The target is the N-terminal domain of a glutathione S-transferase from Coriobacteriales: MANFDDLKLYVLPGCPFCAKVDAFLDEHDIQIEHLDVTQGTNGDDLVRIGGKRQCPCLLIDGKPMYESGDIIDYLAGRIGADAPKHEGGGACHFVPGGGHVCD

The starting antibody Fv, with each chain numbered sequentially: VH: EVQLVESGGGLVQPGGSLRLSCAASGFTFSSRGMSWVRQAPGKGLEWVANINKDGSEKYYLDSLKGRFTISRDNAKNSLYLQMNSLRAEDTAVYYCARGPRTLPGVLYPWGQGTLVTVSS VL: DIQMTQSPSSLSASVGDRVTITCRASQGIFFYLAWYQQKPGKAPKLLLYAAMFLQSGVPSRFSGSGSGTDFTLTISSLQPEDFATYYCQQHKSAPWTFGQGTKVEIK

The two are predicted to dock like this:
Amino acid sequence: MANFDDLKLYVLPGCPFCAKVDAFLDEHDIQIEHLDVTQGTNGDDLVRIGGKRQCPCLLIDGKPMYESGDIIDYLAGRIGADAPKHEGGGACHFVPGGGHVCD
Amino acid sequence: EVQLVESGGGLVQPGGSLRLSCAASGFTFSSRGMSWVRQAPGKGLEWVANINKDGSEKYYLDSLKGRFTISRDNAKNSLYLQMNSLRAEDTAVYYCARGPRTLPGVLYPWGQGTLVTVSS
Amino acid sequence: DIQMTQSPSSLSASVGDRVTITCRASQGIFFYLAWYQQKPGKAPKLLLYAAMFLQSGVPSRFSGSGSGTDFTLTISSLQPEDFATYYCQQHKSAPWTFGQGTKVEIK
């Protein structure tokens, strides 16, 4: 099993673009730590690290990458697979105290 | 290639028991939750049970609780369904299906199924 | 439990037709809806997940939409291999319940 300990994924429950990344992870047996932005300080940490209240966001050695399409392209490149066709990235935007809007 | 192959189905009298098996290959079996789903003849799909990757959590359709037991043997890459006190309404094709690691509830791939017939 | 209701139960259509199947959840499931295709004597095949995303290898004539409680599967131009029964399934919380199915038949 390949090592992905340098990767962490910020996710938002109910976000279809987070689900799209998760489906890619499952298809390719990629296991990555998930950080739910509604739990603990994760949402505030994401804003501090990446600058946006937006999911999904992949941390690569702590460096943020937003947008589901870009994240999938990165992961595909890392494992030597072809990226699925997509029309750019997608994301959900969340607010303090709950609520969100998806693209 | 991921493959799931069910076995152990057959004809059984009401009140009888059967043990279904599902042999898995082509993926790391111990890293995935697994489900049984059934389909009565001419009817729709009904989720039966789920077991998480290490077998520590098991979930059942409420009406089947106490009669059916899901289990797994990760060393043998095998999933099981023990079915006791069988009734005519348990007659169905039983599918095993792989759950995703991270995205809950989506089932892919499925085996080809094994037929269980409960009849006098 | 979350109940899933599909409409219609069956439909007849010709090759080339646009086909729409609906699915309603008894409570909110956000986007956690999957669509499966099943041909006679075969296991179900995953078509879409999270309401709108195609599983790998599924033709682009299939599309999905909706959120919350109301969802739609659309086949933009029906092909001969698309005559099958289609099931929706919520994948938000166990028990992961299915709709009763919609049989798509040749006219």

All structures and binding effects here are computed estimates, and none has been tested experimentally.

Heavy-chain Leu103, in CDR-H3, rests against target Ala19 and Ala23, and its backbone hydrogen-bonds to target Asp26. Would mutating Leu103 to His strengthen binding?

Result: No, binding is predicted to weaken. The mutant has no reliably modeled pose, but a polar ring plausibly suits two alanines less well than leucine does.

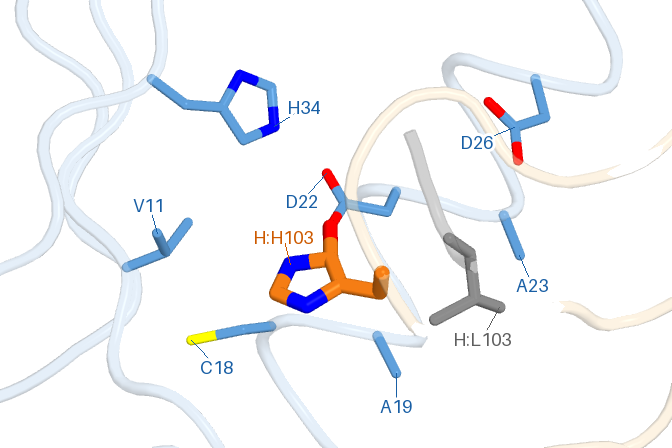
Heavy-chain Leu103 (gray) to His (orange), with target residues including Ala19, Ala23 and Asp26 (blue). Each close-up shows one of several predicted models, with close polar atoms joined by dashes; a bond that most other predictions lack is treated as absent in the text.

Light-chain Tyr32, in CDR-L1, touches target Gly14 and hydrogen-bonds to its backbone. Does Tyr32 to Val reduce affinity?

Result: Yes, predicted affinity decreases. How this mutant docks is uncertain, though valine may be too short to reach the target loop.

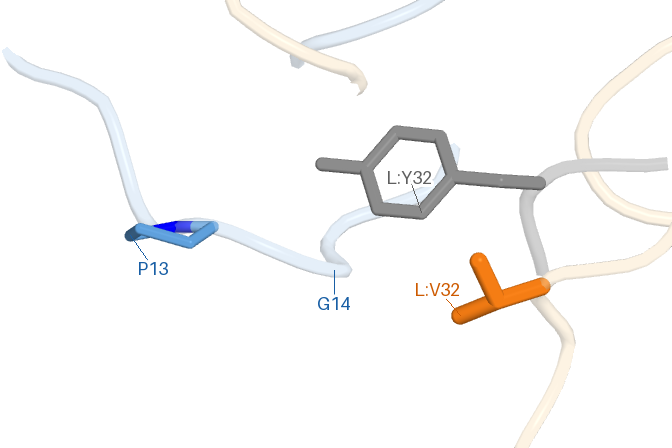
Light-chain Tyr32 to Val, with target Pro13 and Gly14.

Heavy-chain Tyr108, in CDR-H3, only grazes target Glu27. Does a Tyr108 to Trp mutant match, exceed or fall short of the parent sequence?

Result: It roughly matches it in predicted binding and is not kept. Tryptophan finds no lasting contact, and light-chain Tyr49 loses touch with target Lys20. Extra bulk seems to add little here.

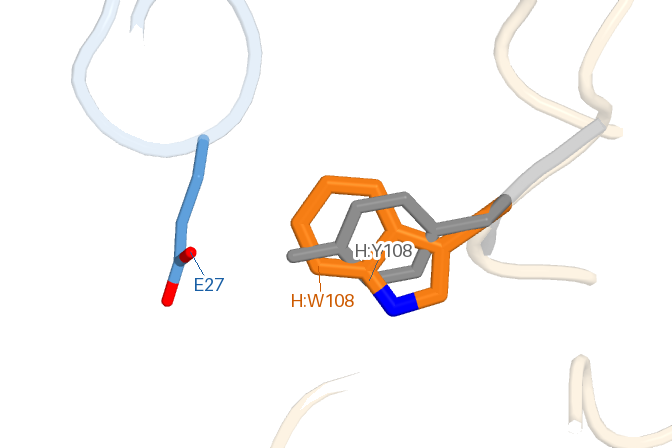
Heavy-chain Tyr108 to Trp, with target Glu27.

Back beside target Ala19 and Ala23, should heavy-chain Leu103 to Lys be avoided?

Result: Yes, predicted binding drops sharply. No dependable pose emerges, but burying a charge against a nonpolar patch is likely to be costly.

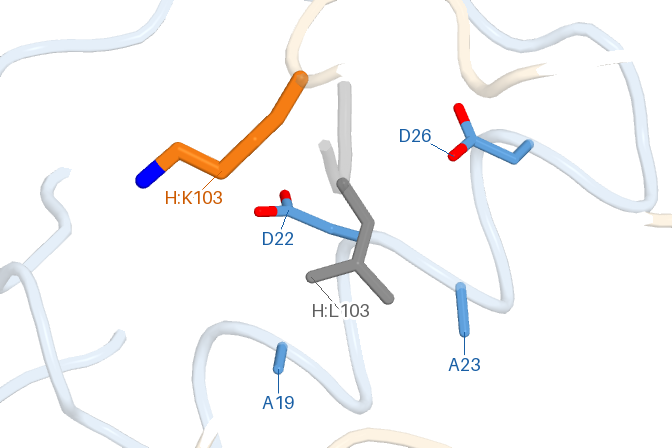
Heavy-chain Leu103 to Lys, overlaid on the parent's pose, with target Ala19, Asp22, Ala23 and Asp26.

The same alanines lie near the target's acidic Asp22 and Asp26. If the antibody carried heavy-chain Leu103 to Arg, would it bind more strongly?

Result: No, modeled binding weakens, and the pose is again unresolved. The nearby acids apparently cannot make up for losing leucine's hydrophobic fit.

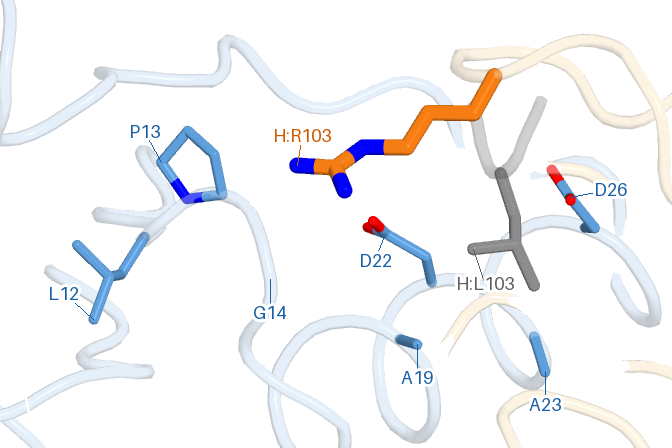
Heavy-chain Leu103 to Arg, with target residues including Ala19, Asp22, Ala23 and Asp26.

Heavy-chain Thr102, in CDR-H3, touches target Asp22 and hydrogen-bonds to that residue's backbone and to target Asp26. Does Thr102 to Tyr lower affinity?

Result: No, predicted affinity rises, and this mutant becomes the parent sequence. Tyrosine lies across target Asp22, Leu25, Gln31 and His34, hydrogen-bonds to the backbone of target Ile32, and keeps its own backbone bond to Asp26. Heavy-chain Arg101 trades its hydrogen bond to target Ile30 for one to Gln31 and loses its packing against Asp29. The gain probably comes from a ring that covers more surface and carries a hydroxyl to a new partner.

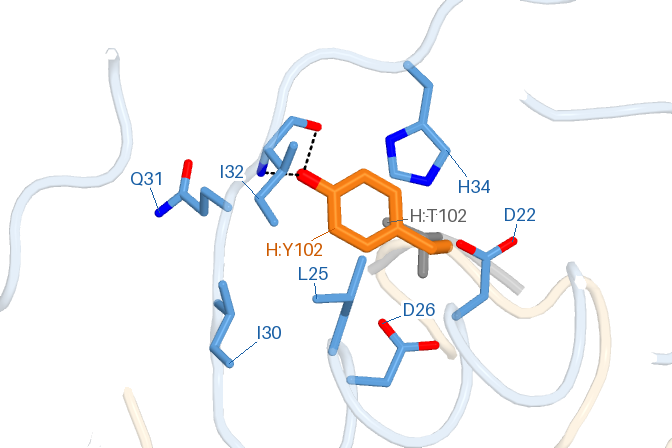
Heavy-chain Thr102 to Tyr, with target residues including Asp22, Leu25, Ile32 and His34.

Light-chain Phe53, in CDR-L2, nestles against target Pro16, Phe17 and Lys20. How does Phe53 to Leu compare with the parent sequence?

Result: Its predicted binding falls short. Of those three partners, leucine keeps only Lys20. Contacts also shift elsewhere, but the likely cause is the loss of a ring broad enough to span this end of the helix.

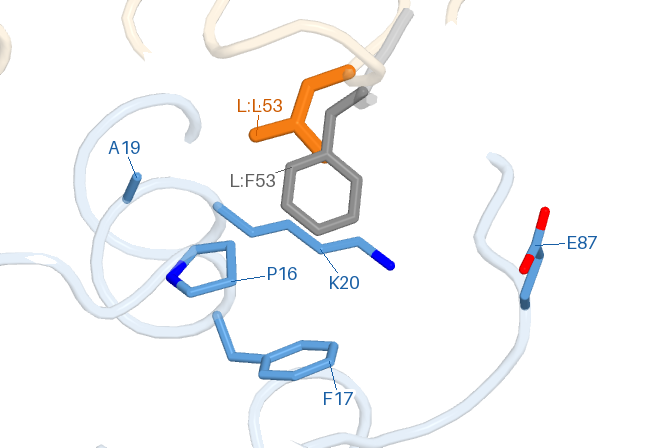
Light-chain Phe53 to Leu, with target residues including Pro16, Phe17 and Lys20.

Light-chain Tyr32 offers a ring and a hydrogen bond to target Gly14. Should Tyr32 to Met be avoided?

Result: No, it boosts predicted binding and joins the parent sequence. Methionine gives up the hydrogen bond but touches target Pro13 as well as Gly14. A long, flexible side chain may follow this loop where valine cannot.

Other shifts may contribute. Light-chain Phe30 and Phe31 reach target His100 and Cys102, respectively, and heavy-chain Pro100 replaces heavy-chain Arg32 in packing against target Asp26. Heavy-chain Tyr102 loses target Gln31, and heavy-chain Leu103 loses its backbone bond to target Asp26.

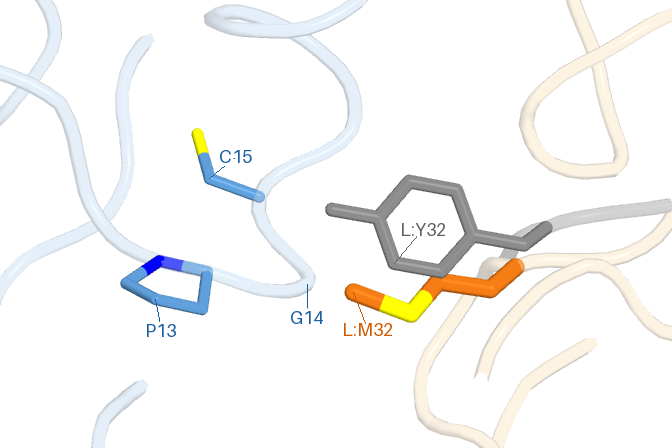
Light-chain Tyr32 to Met, with target Pro13, Gly14 and Cys15.

Light-chain Lys92, in CDR-L3, makes no consistent contact with the target. Would Lys92 to Asn strengthen binding?

Result: Yes, binding is predicted to strengthen, and the mutation is carried forward. Asparagine has no stable target partner either, so the contacts do not explain the gain.

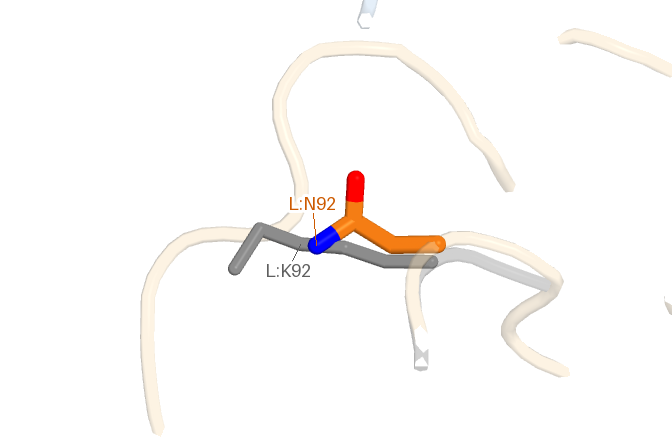
Light-chain Lys92 to Asn, with no target residue close enough to show.

Light-chain Phe30, in CDR-L1, leans on target Gly14 and His100. Does Phe30 to Trp cost affinity?

Result: No, computed affinity seems steady, and phenylalanine stays. Tryptophan meets the same two residues, suggesting that either aromatic serves.

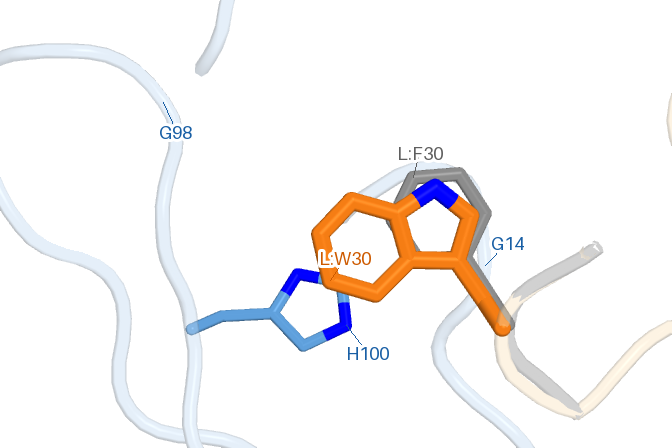
Light-chain Phe30 to Trp, with target Gly14, Gly98 and His100.

Light-chain Met52, in CDR-L2, sits against target Pro16. Does Met52 to Phe match, beat or trail the parent sequence?

Result: It trails in predicted binding. Phenylalanine still touches Pro16, but light-chain Tyr49 loses target Lys20. The rigid ring may disturb neighboring packing that methionine accommodates.

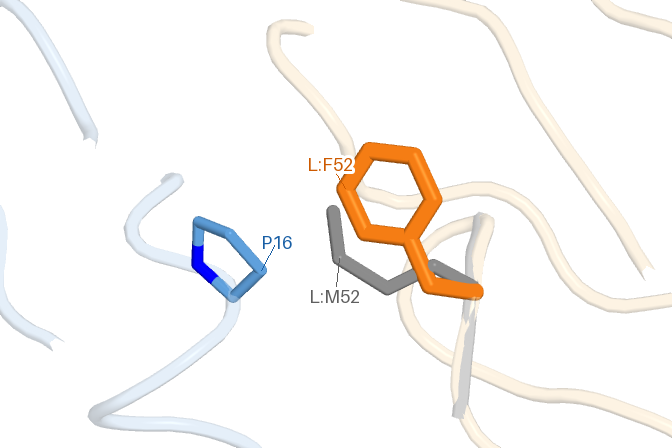
Light-chain Met52 to Phe, with target Pro16.

Light-chain Phe31, in CDR-L1, contacts target Pro16 and Cys102. Is Phe31 to Tyr a mutation to avoid?

Result: Not necessarily; it is predicted to be neutral, though it is not kept. Both contacts persist, and the added hydroxyl finds no hydrogen bond on the target.

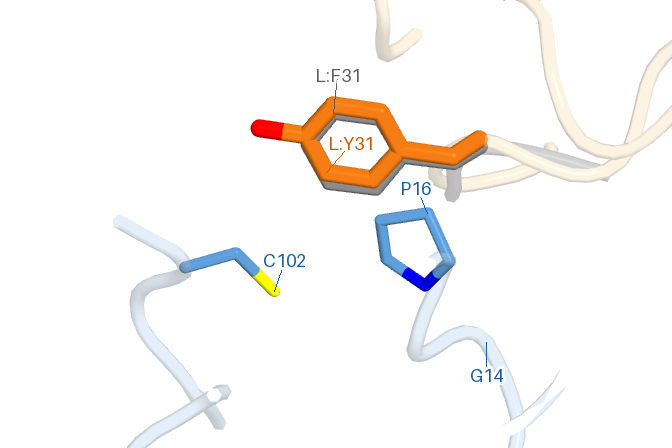
Light-chain Phe31 to Tyr, with target Gly14, Pro16 and Cys102.

Light-chain Phe31 to Ala swaps that same ring for a methyl group. Would this mutant bind more strongly?

Result: No, modeled binding stays about the same, and the parent sequence stands. Alanine keeps target Pro16 and loses Cys102, while light-chain Met32 gains a contact with target Pro16. The ring appears dispensable, perhaps because its neighbor compensates.

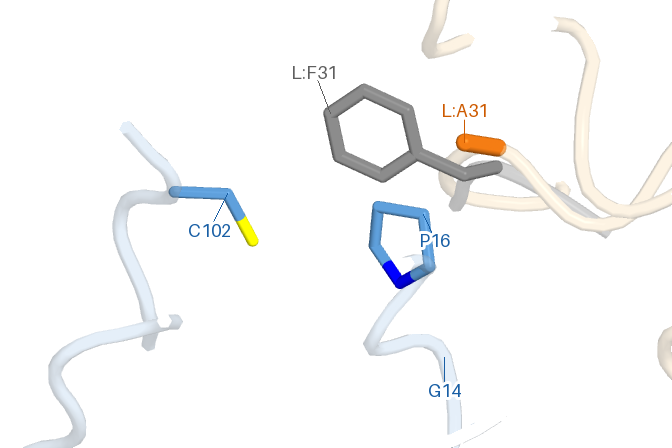
Light-chain Phe31 to Ala, with target Gly14, Pro16 and Cys102.

Heavy-chain Tyr102 covers target Asp22, Leu25 and His34 and hydrogen-bonds to the backbone of target Ile32. Does Tyr102 to Glu reduce affinity?

Result: Yes, affinity is expected to fall. Glutamate keeps those packing partners and adds hydrogen bonds to target His34 and, through its backbone, Asp26. Heavy-chain Leu103 also regains its backbone bond. However, the Ile32 bond disappears and a negative charge sits near target Asp22, costs that probably outweigh the new bonds.

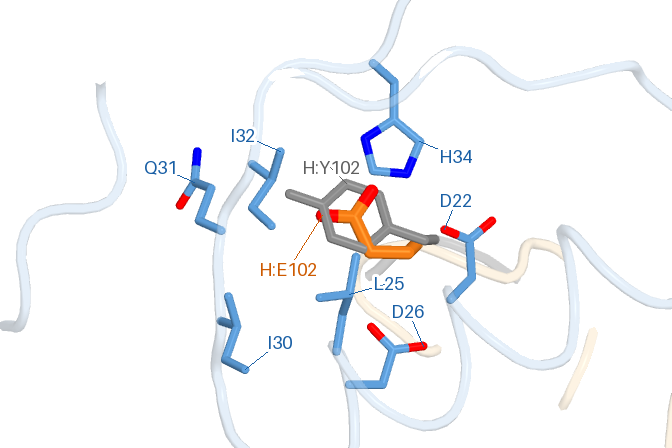
Heavy-chain Tyr102 to Glu, with target residues including Asp22, Asp26, Ile32 and His34.

Light-chain Phe30 presents its ring to target Gly14 and His100. Where does Phe30 to Ile stand against the parent sequence?

Result: Its predicted binding falls short. Isoleucine touches the same residues, so the contacts alone give no explanation. Since tryptophan is tolerated, a flat aromatic face may matter more than hydrophobicity alone.

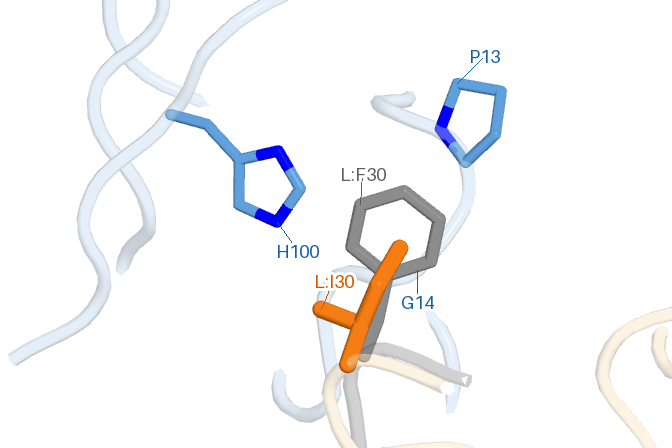
Light-chain Phe30 to Ile, with target Pro13, Gly14 and His100.

The best design combines heavy-chain Thr102 to Tyr with light-chain Tyr32 to Met and Lys92 to Asn. It is predicted to bind far better than the starting antibody, with moderate confidence in the modeled interface.

Its sequence: VH: EVQLVESGGGLVQPGGSLRLSCAASGFTFSSRGMSWVRQAPGKGLEWVANINKDGSEKYYLDSLKGRFTISRDNAKNSLYLQMNSLRAEDTAVYYCARGPRYLPGVLYPWGQGTLVTVSS VL: DIQMTQSPSSLSASVGDRVTITCRASQGIFFMLAWYQQKPGKAPKLLLYAAMFLQSGVPSRFSGSGSGTDFTLTISSLQPEDFATYYCQQHNSAPWTFGQGTKVEIK

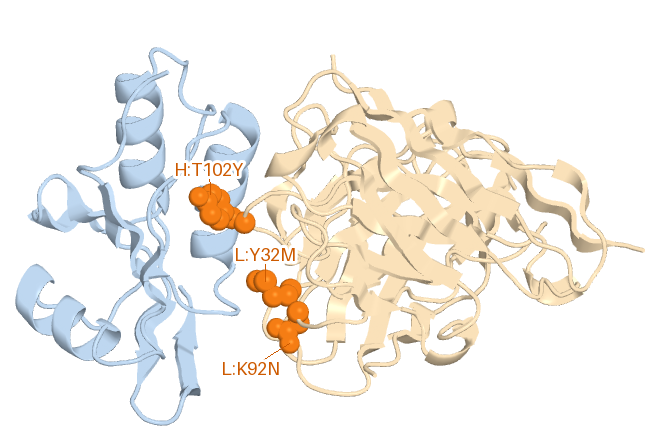
The final complex, with the target in pale blue, the antibody in pale orange and the mutated side chains as orange spheres.

So what does this target want? In CDR-H3, the predictions favor tyrosine at heavy-chain 102, reaching target Leu25, Ile32 and His34, and hydrophobic leucine at 103, against target Ala19. In the final model, heavy-chain Arg32 forms salt bridges with target Asp26 and Asp29, and heavy-chain Arg101 with Asp29, though neither arginine is varied.

Around target Gly14 and Pro16, the predictions favor aromatic rings at light-chain 30 and 53 and flexible methionines at light-chain 32 and 52. Light-chain 31 is forgiving, and asparagine is preferred to lysine at light-chain 92 for reasons that remain unclear.

The predictions argue against histidine, arginine and especially lysine at heavy-chain 103, and against negative charge at heavy-chain 102. On the light chain, they disfavor branched aliphatic replacements at 30, 32 and 53, and phenylalanine at 52.